Q: The target is a type II toxin-antitoxin system RelE/ParE family toxin from Chryseobacterium.

Target sequence: MQERQAVVISEDVLDYLAELSYVLFKNGYFDYFENALNYVDDIYNDIFRYIYIAKRIKVHAKHRDFGDFYFVIKTNRRTAWHIYFIEKDKIYYITKILNNHLETARFLNM

Starting minibinder: NFIPLKMMIKKAVKLAKKLKRVPTKEDQKIILLLRQAFAIFEWLEENEENKSVSSEEIKHMEKKLEKIIKFILKELKKQ

Structure prediction before any mutation:
């Protein structure tokens, strides 16, 4: 009884995650690049883990360009990632990722 | 000089493009790592002659890039 629906992450979200690891290291959030890579890898793995079990939240009409639903991944007490997705033809498409502090701007502009 | 790393990146991209199925979690991880490698490579090119960045910092980033690309190539061989 395995997961039946594939999960496809959009190119924009993959680009965001790749840039995030570099910017977190560059801006001093991690002393070592491996730790920034591990942080992003954990988010990546959690997307595939939690999309099947997390509470899905309907996206507000004014933000429906983000996706149809989202779920939340908490990485620490202060940081939560909103993972937006649509479901089409039994595939989940991850369409947007934002943290709780940057809903309208990239995390990189903090 | 990043010529060997650039050639390794091109090889990894070529191998990744041969995947013709709905991408698995593992396929997408390889793509994520390639994009991370491209971000590091672009930083290295932008800072190639930047005297504000130490040679140790440049070498550290070069080693990180090489490690990522070697991992990607190893994973692609399992395909």
């Amino acid at each position: 009884m395995q997961e039946r629906q594939a999960v496809v992450i959009s190119e924009d979200v993959l680009d965001y995650l790749a840039e995030l690891s570099y910017v977190l290291f560059k801006n001093g959030y991690f002393d070592y690049f491996e730790n920034a890579l591990n942080y992003v890898d954990d988010i990546y793995n959690d997307i595939f883990r939690y999309i099947y079990i997390a509470k899905r939240i309907k996206v507000h009409a004014k933000h429906r360009d983000f996706g149809d639903f989202y779920f939340v991944i908490k990485t620490n007490r202060r940081t939560a990632w909103h993972i937006y997705f649509i479901e089409k033809d039994k595939i989940y498409y991850i369409t947007k990722i934002l943290n709780n502090h940057l809903e309208t701007a990239r995390f990189l502009n903090m | 000089n990043f010529i060997p790393l650039k050639m390794m990146i091109k090889k990894a991209v070529k191998l990744a493009k041969k995947l013709k199925r709905v991408p698995t979690k593992e396929d997408q991880k390889i793509i994520l790592l390639l994009r991370q490698a491209f971000a590091i490579f672009e930083w290295l090119e932008e800072n190639e002659e930047n005297k504000s960045v130490s040679s140790e910092e440049i070498k550290h980033m070069e080693k990180k890039l090489e490690k990522i690309i070697k991992f990607i190539l190893k994973e692609l061989k399992k395909q």

How does the binder sit?

A: Its second helix lies across the target's helices, with L32 against target L17, A18 and Y44. Binder Q28 hydrogen-bonds to a target strand, and K64 reaches target E34 from the third helix. The structures and binding outcomes here are all computed, with no experimental measurements behind them.

Q: Binder L5, in the first helix, has no steady target contact. Would L to I at position 5 change predicted binding?

A: Yes, it weakens, and the variant has no reliable pose. Contacts don't explain this; isoleucine's branching near the backbone may disturb the binder's own helix.

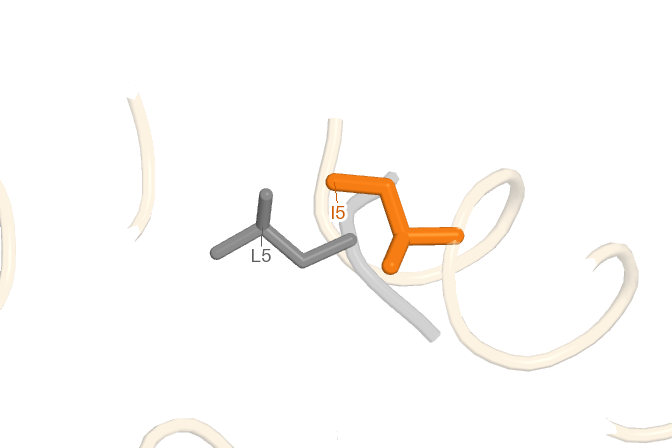
L to I at position 5 with no target residue nearby, in views that colour old side chains gray, new ones orange and target residues blue. Dashes in these pictures mark polar contacts in a single prediction; the text goes by what most predictions agree on, which may be fewer bonds.

Q: Binder K64 packs against target E34 and forms a salt bridge with it. Is K to M at position 64 predicted to be stronger, weaker or unchanged?

A: Weaker, with no dependable placement on the target. Methionine is similarly long but uncharged, so losing the salt bridge is the likely cost.

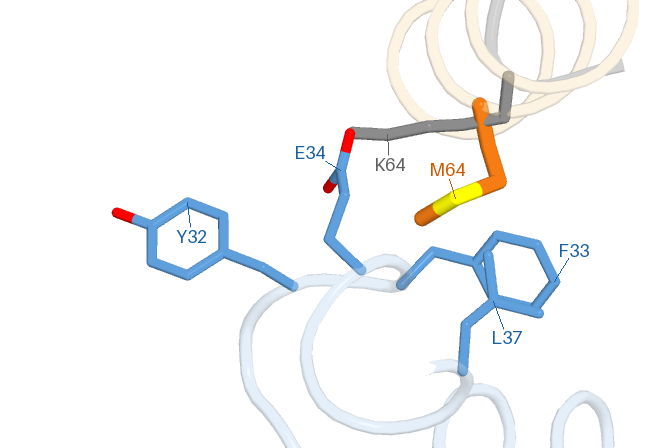
K to M at position 64, overlaid near target Y32, F33, E34 and L37.

Q: Binder L32 rests on target L17, A18 and Y44. Is L to F at position 32 expected to increase affinity?

A: No, essentially no change is expected. The ring keeps those neighbours and adds target V40 and D41, but contacts shift elsewhere, with binder W43 leaving target Y22. Gains and losses may cancel.

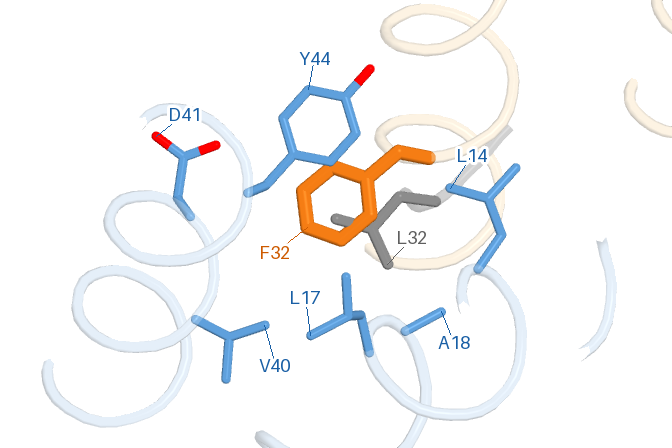
L to F at position 32, with target L17, A18, V40, D41 and Y44.

Q: Binder E42, in the second helix, makes no lasting contact with the target. Is E to K at position 42 a predicted gain in affinity?

A: Yes, and this variant becomes the parent sequence, the baseline for comparison. The lysine has no steady contact either, but binder E46 now hydrogen-bonds to target Y22, W43 meets target F25, and Q28 meets target V8. The effect seems indirect, perhaps because positive charge suits this acidic target face.

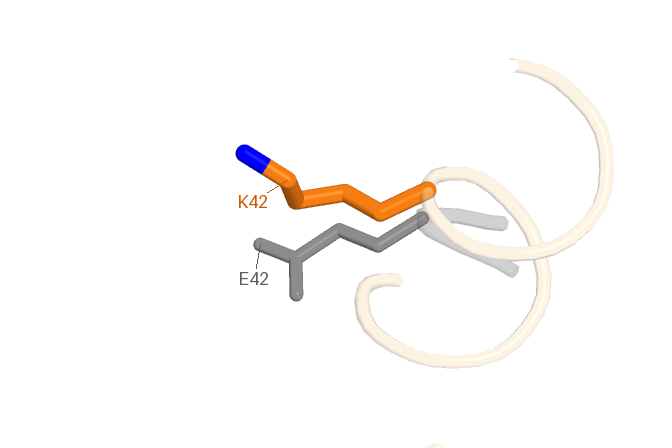
E to K at position 42, with no target residue close enough to draw.

Q: Back at binder L32, on target L17, A18 and Y44, what's the verdict on L to I at position 32?

A: Neutral, by the prediction. Isoleucine keeps those contacts and adds target L14, which binder I31 loses. This hydrophobic patch seems to accept several shapes.

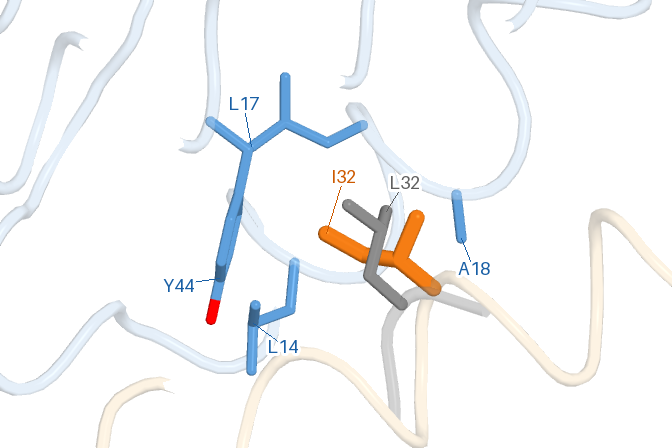
L to I at position 32, with target L14, L17, A18 and Y44.

Q: Binder H60, in the third helix, hydrogen-bonds to target E34. Would you expect H to Y at position 60 to loosen the hold?

A: No, the modelled hold is about the same. Tyrosine only grazes target Y32, F33 and E34, so that particular hydrogen bond appears dispensable.

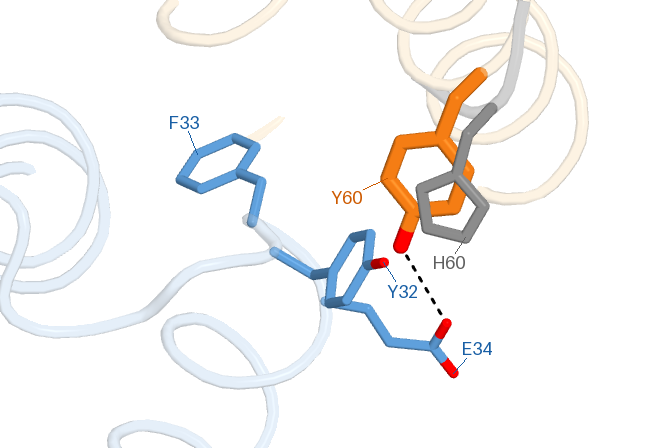
H to Y at position 60, with target Y32, F33 and E34.

Q: Binder E46 hydrogen-bonds to target Y22. Would E to L at position 46 make any difference to predicted binding?

A: Yes, it becomes weaker. Leucine hardly reaches Y22 and offers neither a hydrogen-bonding group nor a charge, and either loss could matter.

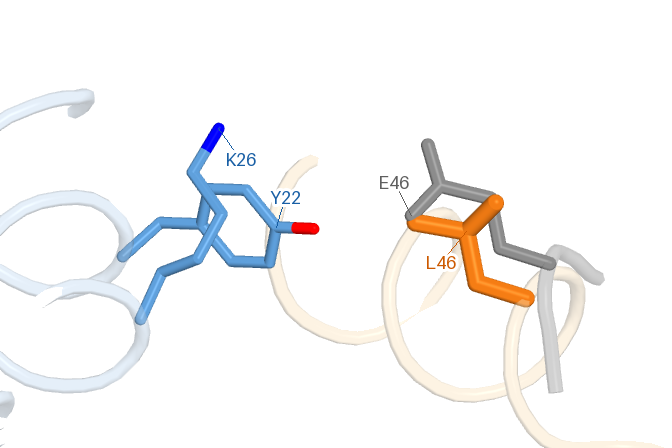
E to L at position 46, with target Y22 and K26.

Q: With that same bond to target Y22 in the parent sequence, where does E to Q at position 46 fall: stronger, weaker or unchanged?

A: Weaker, as computed. Glutamine only brushes Y22, and binder K64 loses its salt bridge to target E34. Since glutamine has nearly glutamate's shape, the negative charge may be what counts, possibly through nearby target K26.

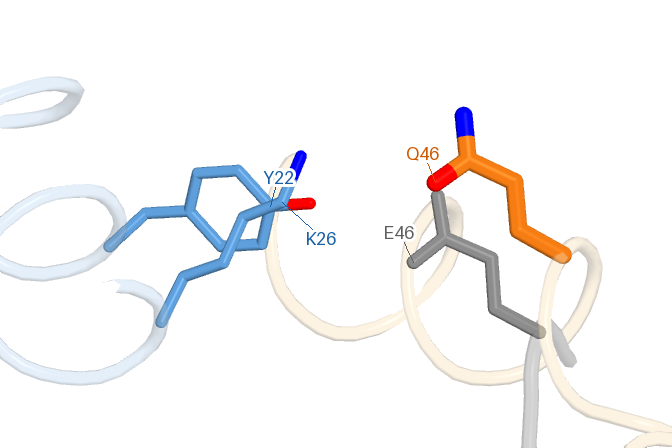
E to Q at position 46, with target Y22 and K26.

Q: Binder K64 now lies against target L37 as well as pairing with E34. Should K to I at position 64 raise affinity?

A: No, a large decrease is expected, and the pose becomes uncertain. As with methionine, a hydrophobic side chain apparently cannot replace the charge pair.

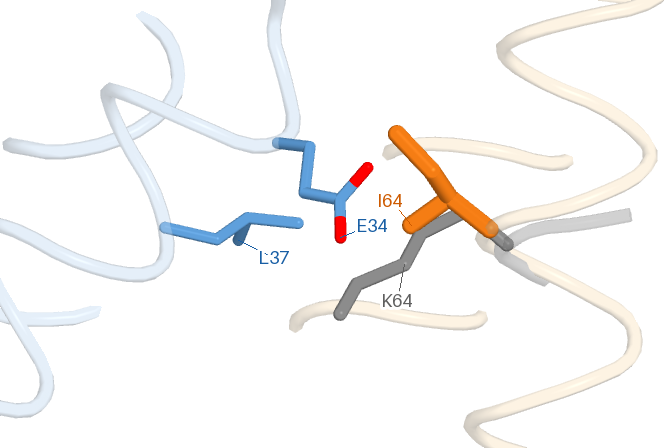
K to I at position 64, overlaid near target E34 and L37.

Q: Binder Q28 hydrogen-bonds to the backbone of target V7 and I9 and touches V8. Does Q to F at position 28 gain affinity?

A: No, predicted affinity falls sharply, and no trustworthy pose emerges. Glutamine's amide can both donate and accept hydrogen bonds along a strand edge. Phenylalanine cannot match that, which probably leaves those backbone groups unsatisfied.

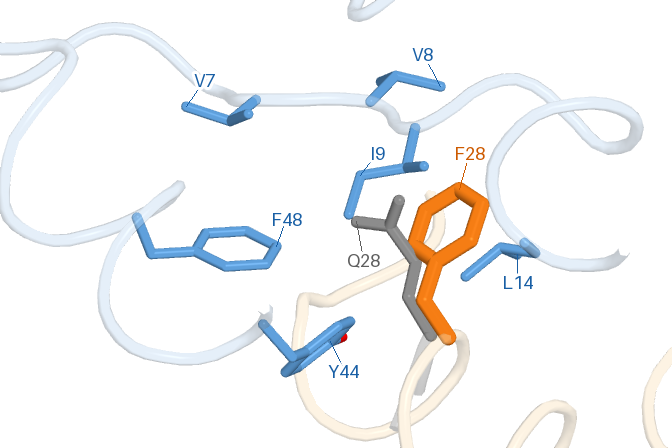
Q to F at position 28, overlaid near target V7, V8 and I9.

Q: Returning to binder H60 and its hydrogen bond with target E34, what's the verdict on H to F at position 60?

A: Unfavourable, with weaker predicted binding. Phenylalanine makes no steady target contact. Tyrosine is tolerated and differs only by a hydroxyl, so some polarity may help beside E34.

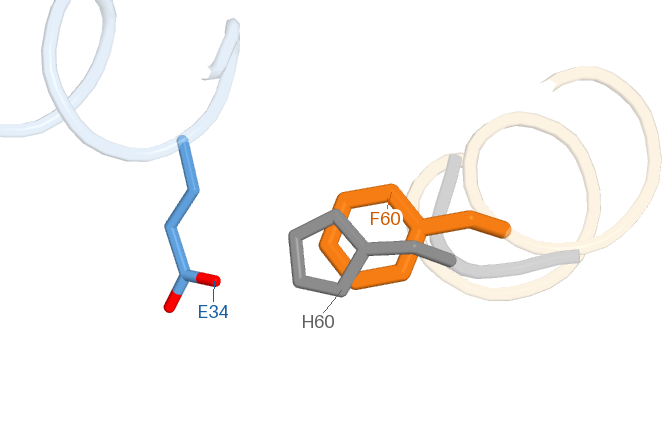
H to F at position 60, with target E34.

Q: Binder W43 lies against target Y22 and F25. Would you expect W to A at position 43 to loosen the grip?

A: No, the computed grip is much the same. Alanine still touches Y22, though not F25, and binder R35 loses its salt bridge to target E11. The large ring seems to contribute little.

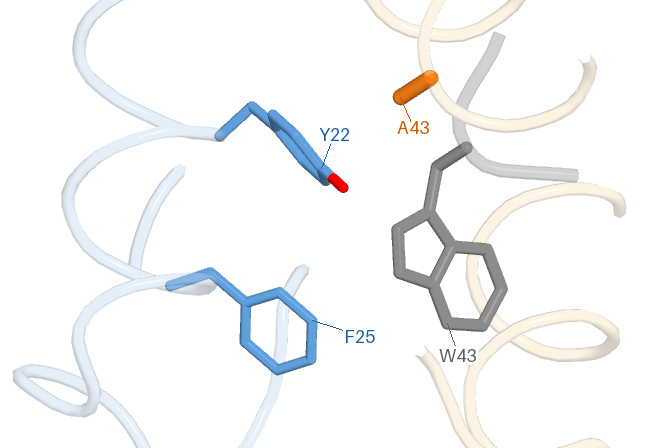
W to A at position 43, with target Y22 and F25.

Q: Binder Q36 packs against target A18 and L37. Would Q to K at position 36 alter predicted binding?

A: Yes, it weakens. Lysine keeps L37 and forms a salt bridge with target D41, but leaves A18, while binder I31 and I40 lose target L14 and F33 respectively. The new charge pair may not repay the disturbed packing.

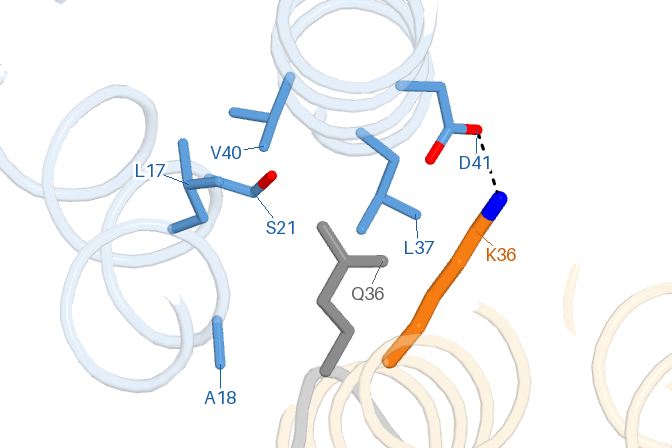
Q to K at position 36, with target A18, S21, L37 and D41.

Q: Binder A39 touches target Y22. Which bin takes A to I at position 39: stronger, weaker or no change?

A: Stronger in the prediction, so it joins K42 in the parent sequence. Isoleucine reaches target A18 and E19 as well as Y22, probably filling space that alanine leaves empty. Binder W43 loses target F25, and E46 loses its hydrogen bond to Y22.

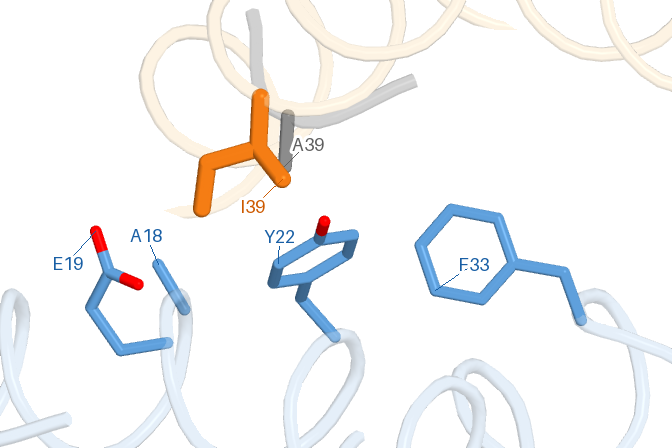
A to I at position 39, with target A18, E19, Y22 and F33.

Q: Binder K29 forms a salt bridge with target D41 and meets Y44 through packing and a backbone hydrogen bond. Is K to D at position 29 expected to increase affinity?

A: No, it is expected to stay level. The salt bridge goes, but aspartate keeps the backbone bond and adds a hydrogen bond to Y44, while binder Q36 bonds to target D41. These may compensate.

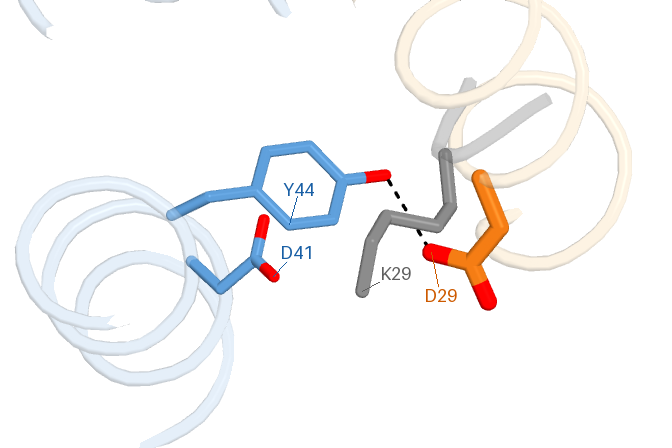
K to D at position 29, with target D41 and Y44.

Q: Binder Q28 still hydrogen-bonds to the backbone of target V7 and I9. Is Q to R at position 28 a gain-of-affinity substitution?

A: No, modelled affinity drops steeply and the binder has no convincing placement. Arginine is longer and its side chain only donates hydrogen bonds. Together with phenylalanine, this suggests the strand needs glutamine's size and bonding pattern.

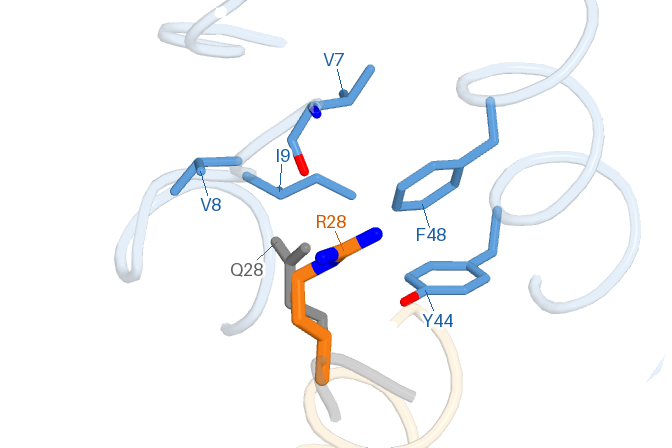
Q to R at position 28, overlaid near target V7, V8 and I9.

Q: Binder R35 forms salt bridges with target E11 and D15 and leans on D15. What's the verdict on R to I at position 35?

A: Neutral, with predicted binding about unchanged. Isoleucine gives up the salt bridges and settles against target L14 and A18, so hydrophobic packing may stand in for charge pairing.

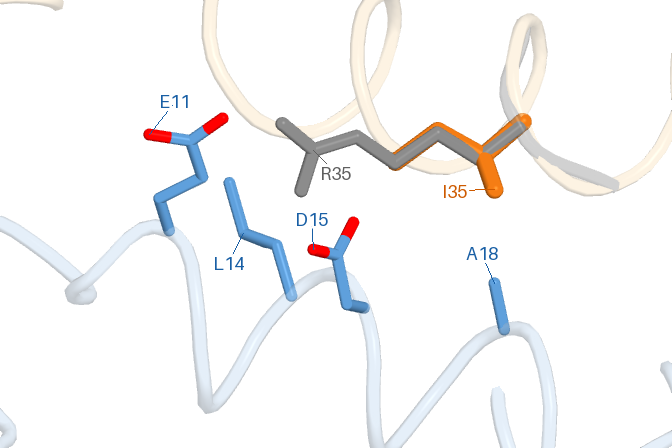
R to I at position 35, with target E11, L14, D15 and A18.

Q: Binder E46 now only skims target Y22. Would you expect E to D at position 46 to loosen the hold?

A: No, the predicted hold barely differs, though aspartate has no steady target contact. It keeps the negative charge that leucine and glutamine remove, which fits a role for charge, but the changed parent sequence clouds that comparison.

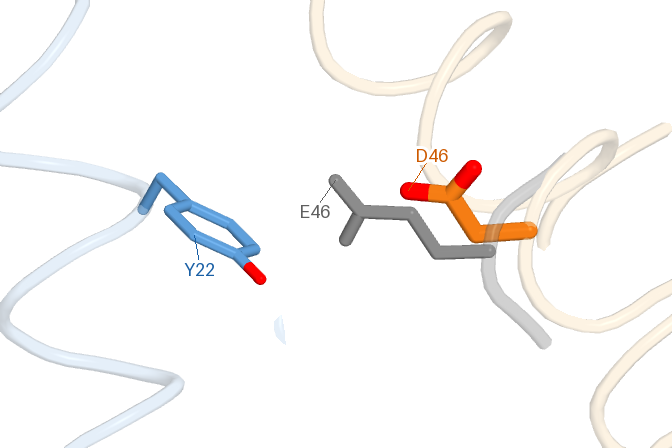
E to D at position 46, with target Y22.

Q: Binder R35 again pairs with target E11 and D15. Would R to K at position 35 change predicted binding?

A: Yes, it strengthens, and the substitution is kept. Lysine retains the salt bridges and the packing on D15 and adds target L14, while binder Q36 regains a hydrogen bond to target S21. It plausibly combines arginine's charge pairing with some of isoleucine's packing.

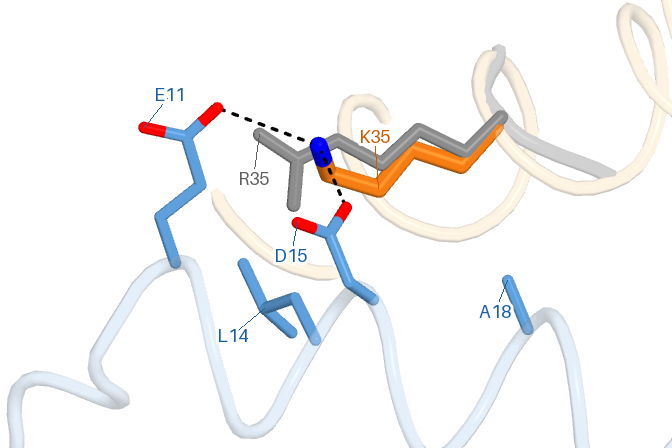
R to K at position 35, with target E11, L14, D15 and A18.

Q: Which design comes out best overall?

A: The one carrying E to K at position 42, A to I at position 39 and R to K at position 35. It is predicted to bind far better than the start, and its interface is modelled with confidence.

Final sequence: NFIPLKMMIKKAVKLAKKLKRVPTKEDQKIILLLKQAFIIFKWLEENEENKSVSSEEIKHMEKKLEKIIKFILKELKKQ

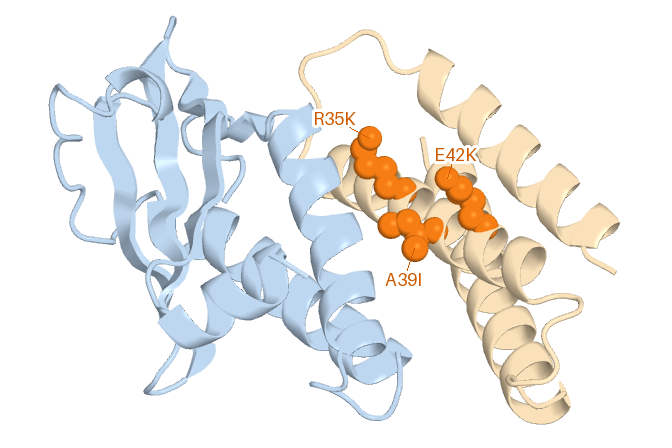
The final complex, with the target pale blue, the binder pale orange and the changed side chains as orange spheres.

Q: What does this target want from a binder?

A: The predictions favour glutamine at binder position 28 for the backbone of target V7 and I9, and lysine at 64 for target E34. Between them, they favour a hydrophobic residue at 32 against target L17, A18 and Y44, lysine at 35 for target E11, D15 and L14, and isoleucine at 39 against target A18, E19 and Y22. More tentatively, they prefer lysine at binder position 42, an acid at 46 and a ring with a polar group at 60, while 29 and 43 tolerate the changes tried.

The substitutions to avoid, on these predictions, are bulky replacements for binder Q28, hydrophobic ones for K64, uncharged ones for E46, phenylalanine at 60, isoleucine at 5, and lysine at 36, where a new salt bridge appears to come at the expense of packing.